Tuning a nanobody against a sponge kinase

The starting design is a 126-residue nanobody that sits against a mostly helical surface of its target, a putative mitogen-activated protein kinase kinase kinase 7-like protein from Sycon ciliatum. All structures and binding effects here are computed, not measured in a laboratory.

Target sequence: MTRGVGTLRWKSPESVRGEHYNEKADIYSYGVVLWEIFTRQTPYGHLKRETDVEKAIENGHQLPIPPAMPYDYRHLVEACLRPKAANRPCFSDILHDLEVQQVNA

Starting nanobody: QVQLVESGGGLVQAGDSLRLSCAASGRSFSTYSMGWFRQALGKEREFVAVIEWGEVSTYYTDSVKGRFTISRDNAKNTVYLQMNSLKPEDTAVYYCARLMLFGRPNRRSEKNYSYWGQGTQVTVSS

Predicted complex (target, then binder):
Amino acid sequence: MTRGVGTLRWKSPESVRGEHYNEKADIYSYGVVLWEIFTRQTPYGHLKRETDVEKAIENGHQLPIPPAMPYDYRHLVEACLRPKAANRPCFSDILHDLEVQQVNA
Amino acid sequence: QVQLVESGGGLVQAGDSLRLSCAASGRSFSTYSMGWFRQALGKEREFVAVIEWGEVSTYYTDSVKGRFTISRDNAKNTVYLQMNSLKPEDTAVYYCARLMLFGRPNRRSEKNYSYWGQGTQVTVSS
Repeated sequence: MTRGVGTLRWKSPESVRGEHYNEKADIYSYGVVLWEIFTRQTPYGHLKRETDVEKAIENGHQLPIPPAMPYDYRHLVEACLRPKAANRPCFSDILHDLEVQQVNA
Repeated sequence: QVQLVESGGGLVQAGDSLRLSCAASGRSFSTYSMGWFRQALGKEREFVAVIEWGEVSTYYTDSVKGRFTISRDNAKNTVYLQMNSLKPEDTAVYYCARLMLFGRPNRRSEKNYSYWGQGTQVTVSS
């Protein structure tokens, strides 16, 4: 397997641009994994060339969220995939809101 | 932990304006949609306004539409409620609240907010 083929489609926009990596880049990748688990599709699967995938991620093209995705799951995925790292939650935020949701449900 | 602290309440005359502020502590302020609720004496707490995390979309209860404006300053970790043309029926304790990342899409339901301020009193005399 060539370097990057198995990971490119899960990289945050800032990671693809070669910018500073932090927890928020991992949050983005987590969001892509959640999307993949639900949809059972390859992220950006319609794009065959790696350069096309890189451009889509760099330009902030969002993975399509299917209408069947449950609201809680969808909102988590959407928050994780926000183009700007600063707008993504951290893992502690995700855990807190999950705990509050379980109490209120 | 996140703390929300409202300020700017007071006693004013009908027709006056007030600006409420809500200072948020902690990280990730820009991640969250923020709302204002109010509770008049003897009444249930009700939705007033919400501003989404991206600052693009705002929503208001019908009775304040056109008079109140919600805004935010992510650099200062603050959300504002500009209240113009105040009426005696606007008298209430006003609460700032933070919308959860998950939950139902009903931004008007207080059950979808995970942190609340202590409130600030607004009293509008006739």

Numbering runs sequentially along each chain, not by an antibody scheme. In the binder's CDR1 loop, Ser30 and Thr31 meet the target's Arg82 to Pro89 stretch, and Tyr32 hydrogen bonds to target Asp93. CDR2 lays Trp53 against target Arg82 and Asn87. CDR3 spreads across the helices, with Leu101 on target Pro89, Asp93 and Asp97, and Phe102 against target Leu76, Asp97, Leu98 and Gln101. Each variant is built on the best design so far and compared with it, and only improvements carry forward.

1. What does T31L + M100S do to the interaction with the target? Result: It is predicted to loosen it. In CDR1, leucine lacks the hydroxyl that Thr31 offers to the backbone of target Asn87 and Arg88. In CDR3, serine is much shorter than Met100, which rests on target Asp97 and Val100. The variant cannot be placed reliably on the target, so there are no new contacts to explain the loss.

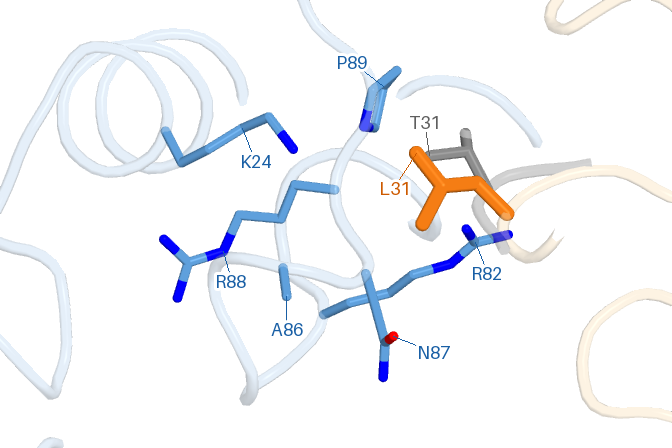
T31L near target Arg82, Asn87 and Arg88, with the old side chain gray, the new one orange and target residues blue. The close-ups each come from a single predicted structure, whose polar contacts are dashed; a bond that most other predictions lack is treated as absent in the text.

2. Would M100S + G103A count as an affinity-maturing change? Result: Yes, predicted affinity rises, and both CDR3 swaps carry forward. Ser100 only grazes the target, and Ala103 loses the backbone hydrogen bonds that glycine makes to target Asp72 and His75. Between them, however, binder Leu101 gains packing and a backbone hydrogen bond with target Leu76, and binder Phe102 reaches target Tyr73. A better-seated CDR3 may outweigh the losses, which include some CDR1 hydrogen bonds.

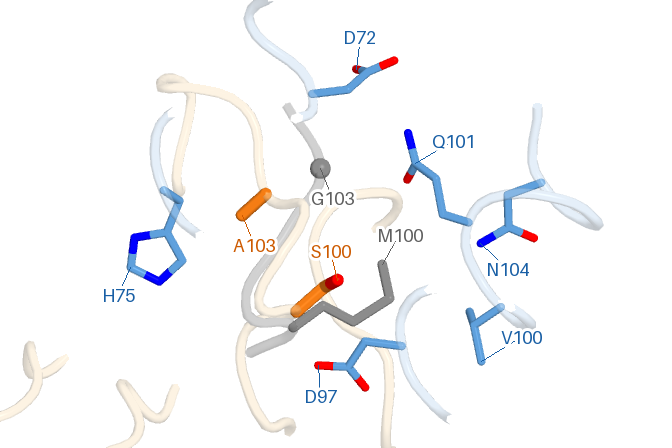
M100S + G103A beside target Asp72, His75, Asp97 and Val100.

3. Is S100R + R104N bad news for binding? Result: No, the predicted news is neutral. The binder's long Arg100 merely brushes target Val100 and Asn104. Its own Asn104 stays on target Tyr71 but, being uncharged, gives up arginine's salt bridge to target Asp72. New CDR1 hydrogen bonds may compensate.

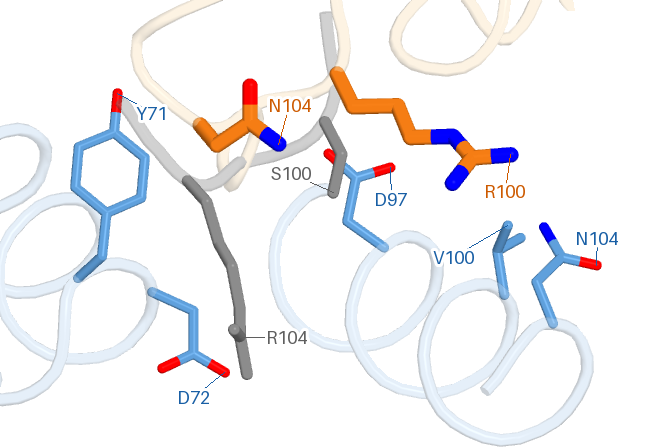
S100R + R104N with target Tyr71, Asp72, Val100 and Asn104.

4. How does T31E + P105Y affect the interaction? Result: Nothing notable happens, and the modelled interaction holds. Like threonine, binder Glu31 lies against target Asn87 and Arg88 and bonds to target Arg82 through its backbone, which needs no particular side chain. In CDR3, Tyr105 simply takes over proline's contact with target Tyr71.

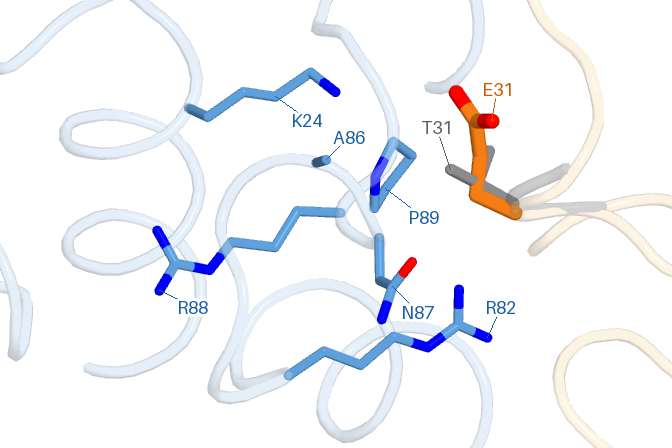
T31E alongside target Arg82, Asn87 and Arg88.

5. Would F29V + R104S mature affinity? Result: No, computed affinity stays flat. Binder position 29, in CDR1, has no lasting target contact as either phenylalanine or valine. Binder Ser104 loses the salt bridge to target Asp72 and most of the contact with target Tyr71. Meanwhile binder Arg27 gains a hydrogen bond to target Ser92 and a salt bridge to target Asp93, perhaps balancing the trade.

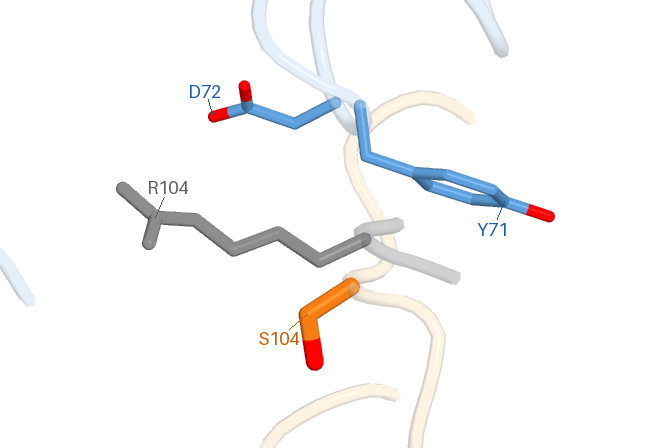
R104S next to target Tyr71 and Asp72.

6. Is F29V + P105R bad news for binding? Result: No, it is good news: predicted binding rises, and both swaps are kept. Binder Arg105 lies on target Tyr71 as proline does, despite the like charge of target Arg74 nearby. Val29 still stays off the target, but binder Arg27 again picks up target Ser92 and Asp93, suggesting that the smaller valine lets CDR1 shift. Neither swap is tested alone, so they share the credit.

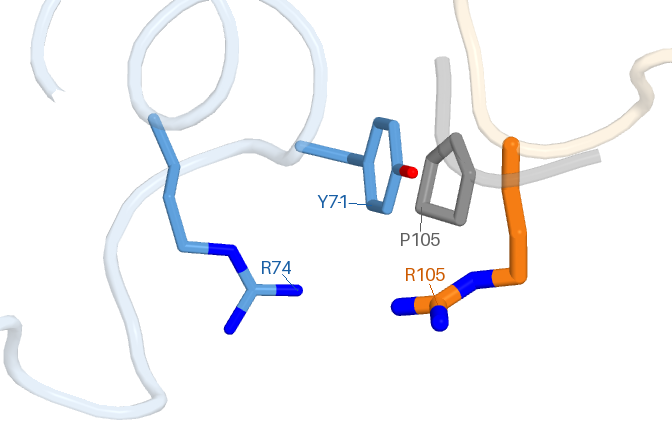
P105R with target Tyr71 and Arg74.

7. What does W53Q + R105F do to the interaction? Result: It is predicted to loosen it sharply. In CDR2, Trp53 lays a broad ring against target Arg82 and Asn87, whereas Gln53 hydrogen bonds to that arginine and leans on target His75. Binder Phe105 hardly reaches target Tyr71, and binder Arg98 loses its salt bridge to target Asp93. Losing tryptophan's flat surface is a plausible cost, though it cannot be separated from the other swap.

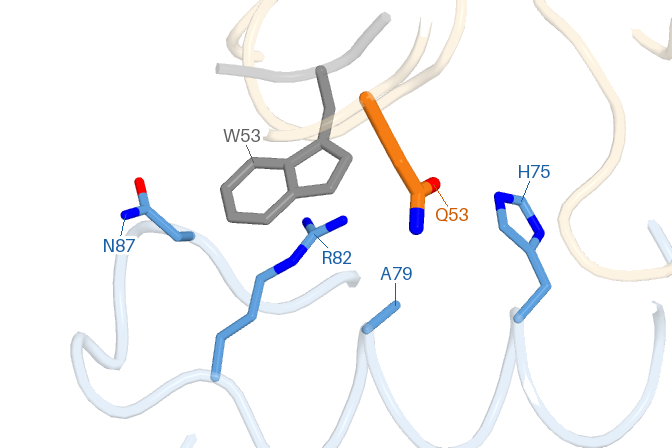
W53Q among target His75, Ala79, Arg82 and Asn87.

8. Would T31S + R105P be an affinity-maturing change? Result: No, it erodes predicted affinity. Binder Ser31 adds hydrogen bonds to the backbone of target Ala86 and Arg88, and the restored Pro105 still touches target Tyr71. The cost may lie elsewhere, as binder Arg98 loses its salt bridge to target Asp93 and binder Phe102 leaves target Ile94.

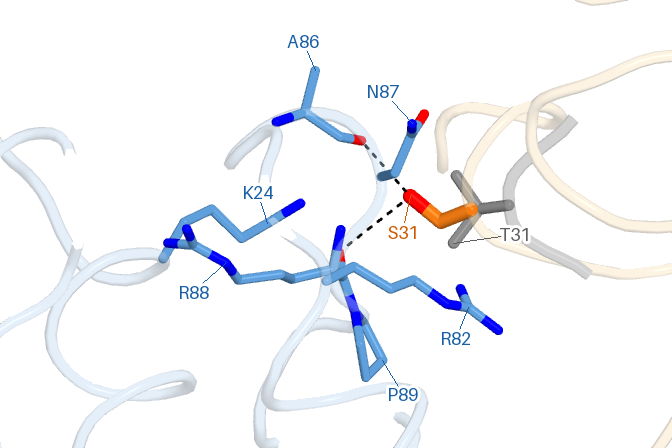
T31S near target Arg82, Ala86, Asn87 and Arg88.

9. Is R27N + S100K bad news for binding? Result: Yes, modelled binding suffers badly. Binder Arg27 touches target Cys90, hydrogen bonds to Ser92 and pairs its charge with Asp93. The shorter, neutral asparagine manages only a hydrogen bond to that aspartate. Binder Lys100 extends serine's contact with target Asp97 to Val100, but this apparently cannot make up for a looser CDR1 and for binder Phe102 slipping off target Ile94.

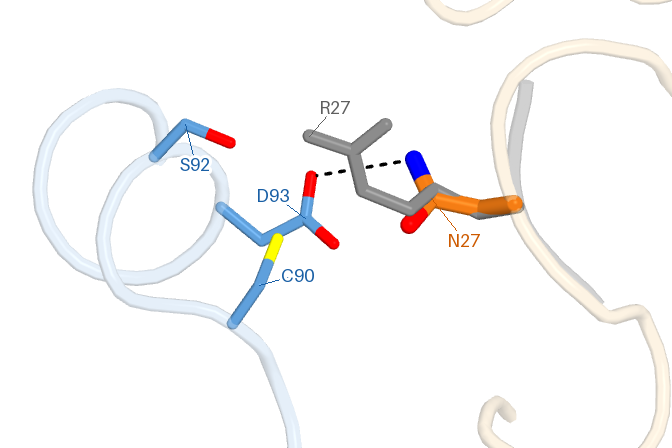
R27N beside target Cys90, Ser92 and Asp93.

10. What does T31E + R107I do to the interaction? Result: It loosens the computed interaction. Binder Glu31 gains a salt bridge to target Lys24 and contact with Asn87. In CDR3, however, Arg107 both rests on and hydrogen bonds to target Tyr71, while the shorter, nonpolar isoleucine does neither. Since T31E is tolerated in variant 4, losing Arg107 is the likelier cause.

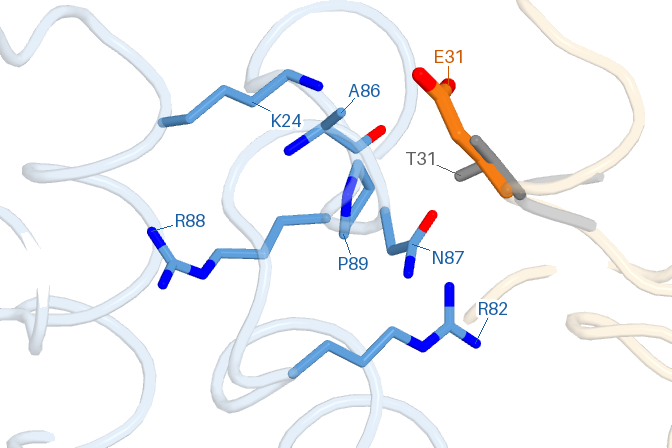
T31E with target Lys24, Arg82 and Asn87.

11. Would Y32S + L99Q mature affinity? Result: No, affinity is expected to fall. Binder Tyr32 meets target Asp93 with both packing and a hydrogen bond, and serine seems too short for either. In CDR3, Gln99 turns leucine's faint touch on target His75 into a hydrogen bond, but neighbouring binder Arg98 loses a salt bridge to target Asp97. The new bond apparently does not repay the lost grip on the acidic helix.

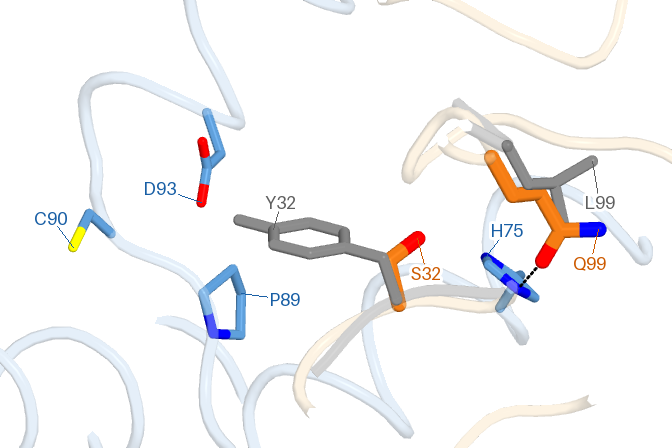
Y32S + L99Q near target His75, Pro89 and Asp93.

12. Is E55D + S100G bad news for binding? Result: Yes, predicted binding suffers. Binder position 55, in CDR2, makes no stable contact with either acidic side chain. Binder Ser100 rests on target Asp97 in the best design so far, while glycine only skims it and target His75. Glycine may also make the loop more flexible, though the contacts cannot show that.

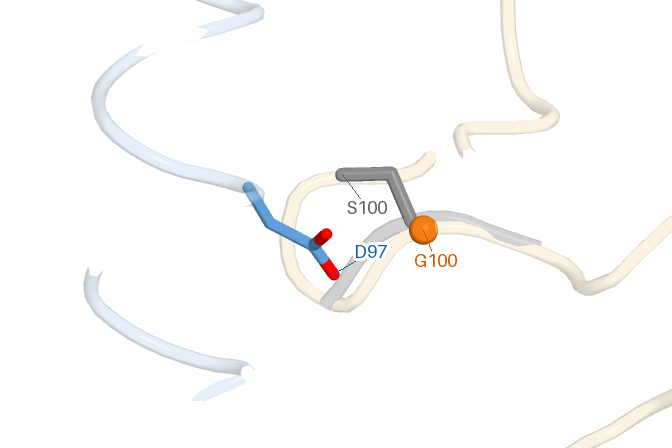
S100G next to target Asp97.

13. How does S100Y + S114G affect the interaction? Result: It greatly loosens the modelled interaction. Binder Tyr100 covers target Asp97 and Val100, but near the end of CDR3, Gly114 loses serine's hydrogen bond to the first and packing against the second. Binder Leu101 also loses its backbone bond to target His75, and Phe102 comes away from target Ile94 and Gln101, suggesting a wider disturbance of the loop.

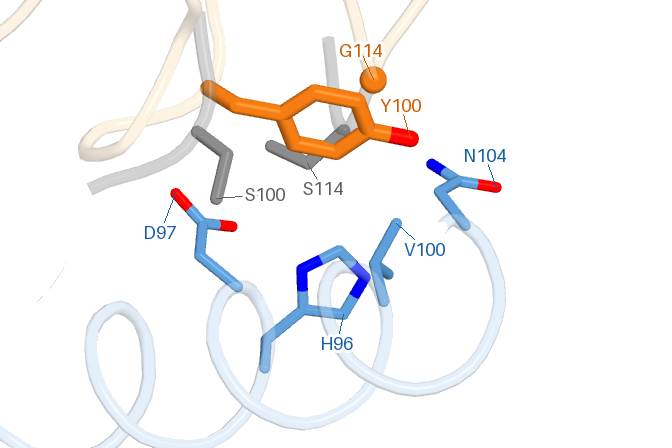
S100Y + S114G with target His96, Asp97 and Val100.

14. Would Y32F + R104S count as affinity-maturing? Result: Yes, predicted affinity improves, and both swaps carry forward. Binder Phe32 gives up tyrosine's hydrogen bond but keeps a ring against target Asp93, which, beside variant 11, suggests that the ring matters more. Binder Arg104 by now only grazes target Tyr71 and Asp72, so serine sacrifices little. Binder Thr31 regains contact with target Asn87, but the contacts do not fully explain the gain.

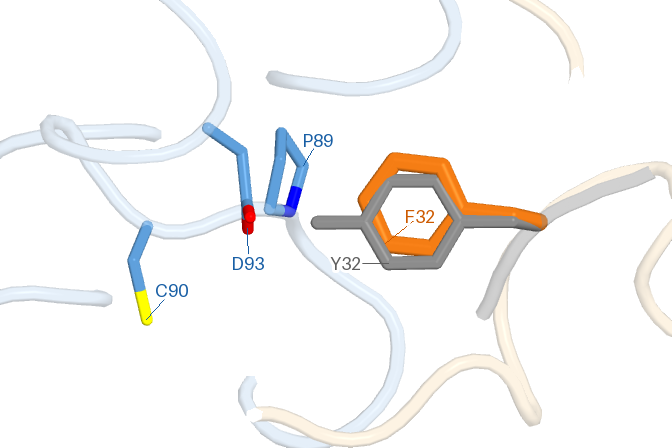
Y32F beside target Pro89, Cys90 and Asp93.

15. Is R27H + F102L bad news for binding? Result: No, computed binding is about the same. Binder His27 drops the contacts with target Cys90 and Ser92, though the arginine it replaces no longer has its salt bridge to target Asp93. Binder Leu102 keeps most of phenylalanine's partners, trading target Ile94 for Asp72. A smaller hydrophobic side chain appears adequate against target Leu76 and Leu98.

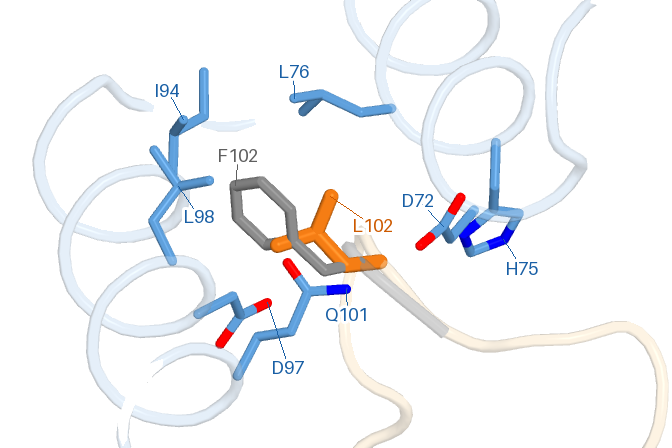
F102L among target Asp72, Leu76, Ile94, Leu98 and Gln101.

16. What does T31L + L99R do to the interaction? Result: Little, as it is predicted to hold. Binder Leu31 preserves the backbone bond to target Arg82 and the contact with Asn87, so T31L, also part of variant 1, is tolerable in this setting. Binder Arg99 only brushes the target, like the leucine before it, and forms no salt bridge with nearby target Asp97.

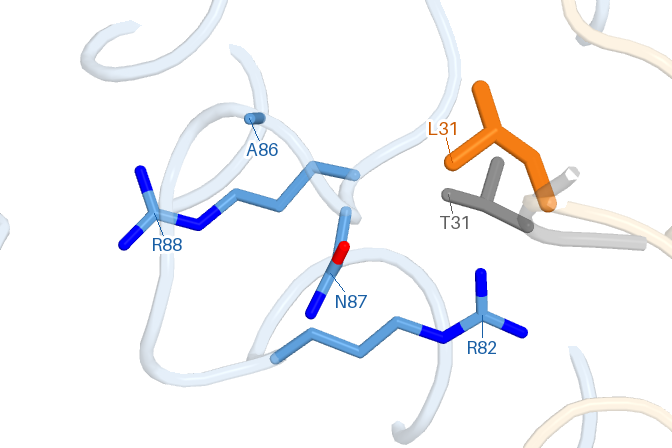
T31L alongside target Arg82, Ala86, Asn87 and Arg88.

17. Would L101I + Y115V mature affinity? Result: No, it erodes modelled affinity. Binder Ile101 keeps leucine's packing on target Pro89, Asp93 and Ile94 and adds Leu76, but loses the backbone bond to target His75. At the end of CDR3, Tyr115 lies against target His96 and hydrogen bonds to it, while the small, nonpolar valine scarcely reaches it. Either swap could be responsible.

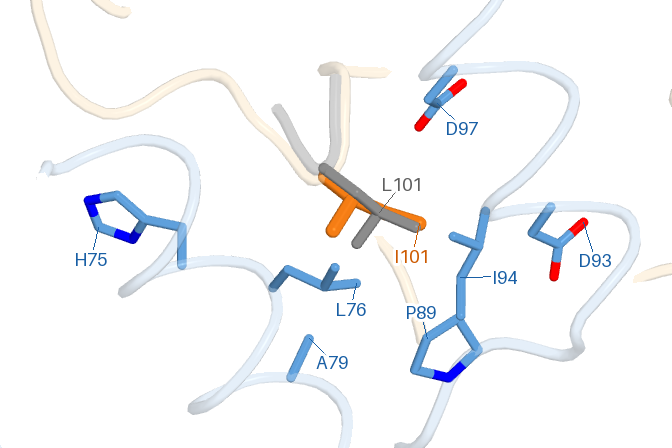
L101I among target His75, Leu76, Pro89, Ile94 and Asp97.

18. Is T31I + R105P bad news for binding? Result: No, the prediction is neutral. Binder Ile31 retains threonine's contacts with target Arg82 and Asn87, and binder Pro105 replaces arginine on target Tyr71. Unless isoleucine is compensating, Arg105 matters less here than variants 6 and 8 might suggest.

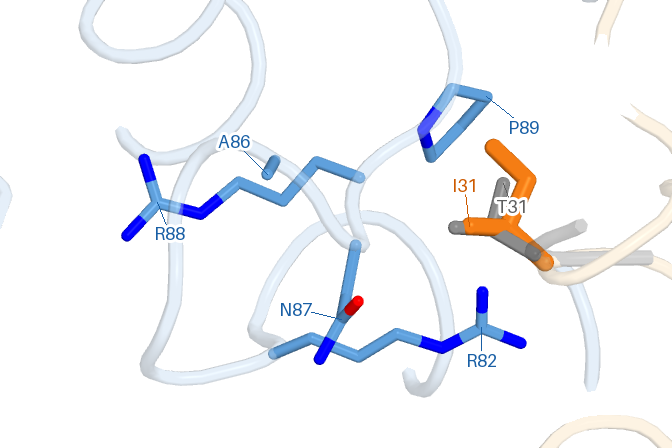
T31I near target Arg82, Asn87 and Pro89.

The best design overall is variant 14, carrying F29V + Y32F + M100S + G103A + R104S + P105R. It is predicted to bind far better than the start, with moderate confidence in the modelled interface.

Final nanobody: QVQLVESGGGLVQAGDSLRLSCAASGRSVSTFSMGWFRQALGKEREFVAVIEWGEVSTYYTDSVKGRFTISRDNAKNTVYLQMNSLKPEDTAVYYCARLSLFASRNRRSEKNYSYWGQGTQVTVSS

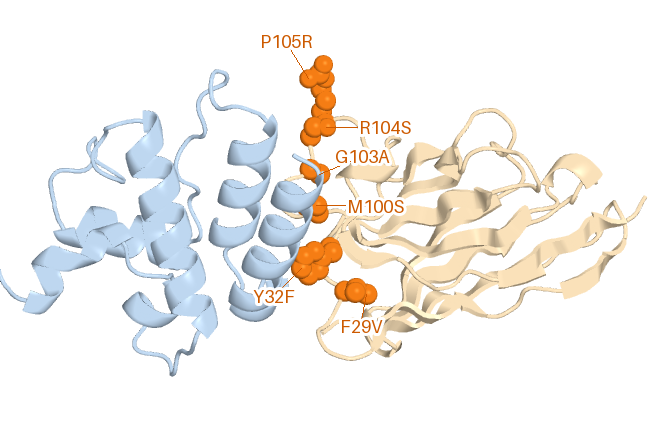
The final complex, with the target pale blue, the binder pale orange and side chains that differ from the start as orange spheres.

So what does this target want? Because the swaps come in pairs, lessons about single positions are inferences. The predictions favor a hydrophobic centre in CDR3, with Leu101 against target Pro89 and Ile94, and phenylalanine or leucine at binder position 102 against target Leu76 and Leu98. Around it they favor aromatic rings: Phe32 on target Asp93, Trp53 on target Arg82 and Asn87, and Tyr115 on target His96. Polar support comes from binder Arg98 pairing with target Asp93, Ser114 bonding to target Asp97, and Arg107 bonding to target Tyr71.

The predictions also favor the binder's small Ser100 and Ala103 as a pair, although arginine's tolerance at 100 rules out a simple size limit. Binder position 31 accepts varied side chains, probably because its backbone holds target Arg82, and positions 104 and 105 need not be charged. What the predictions discourage is replacing the binder's rings at 32, 53 or 115 with small or polar side chains, putting glycine at 100 or 114, or removing an arginine that is well engaged with the target without something to compensate. An extra hydrogen bond or salt bridge elsewhere often fails to cover those losses.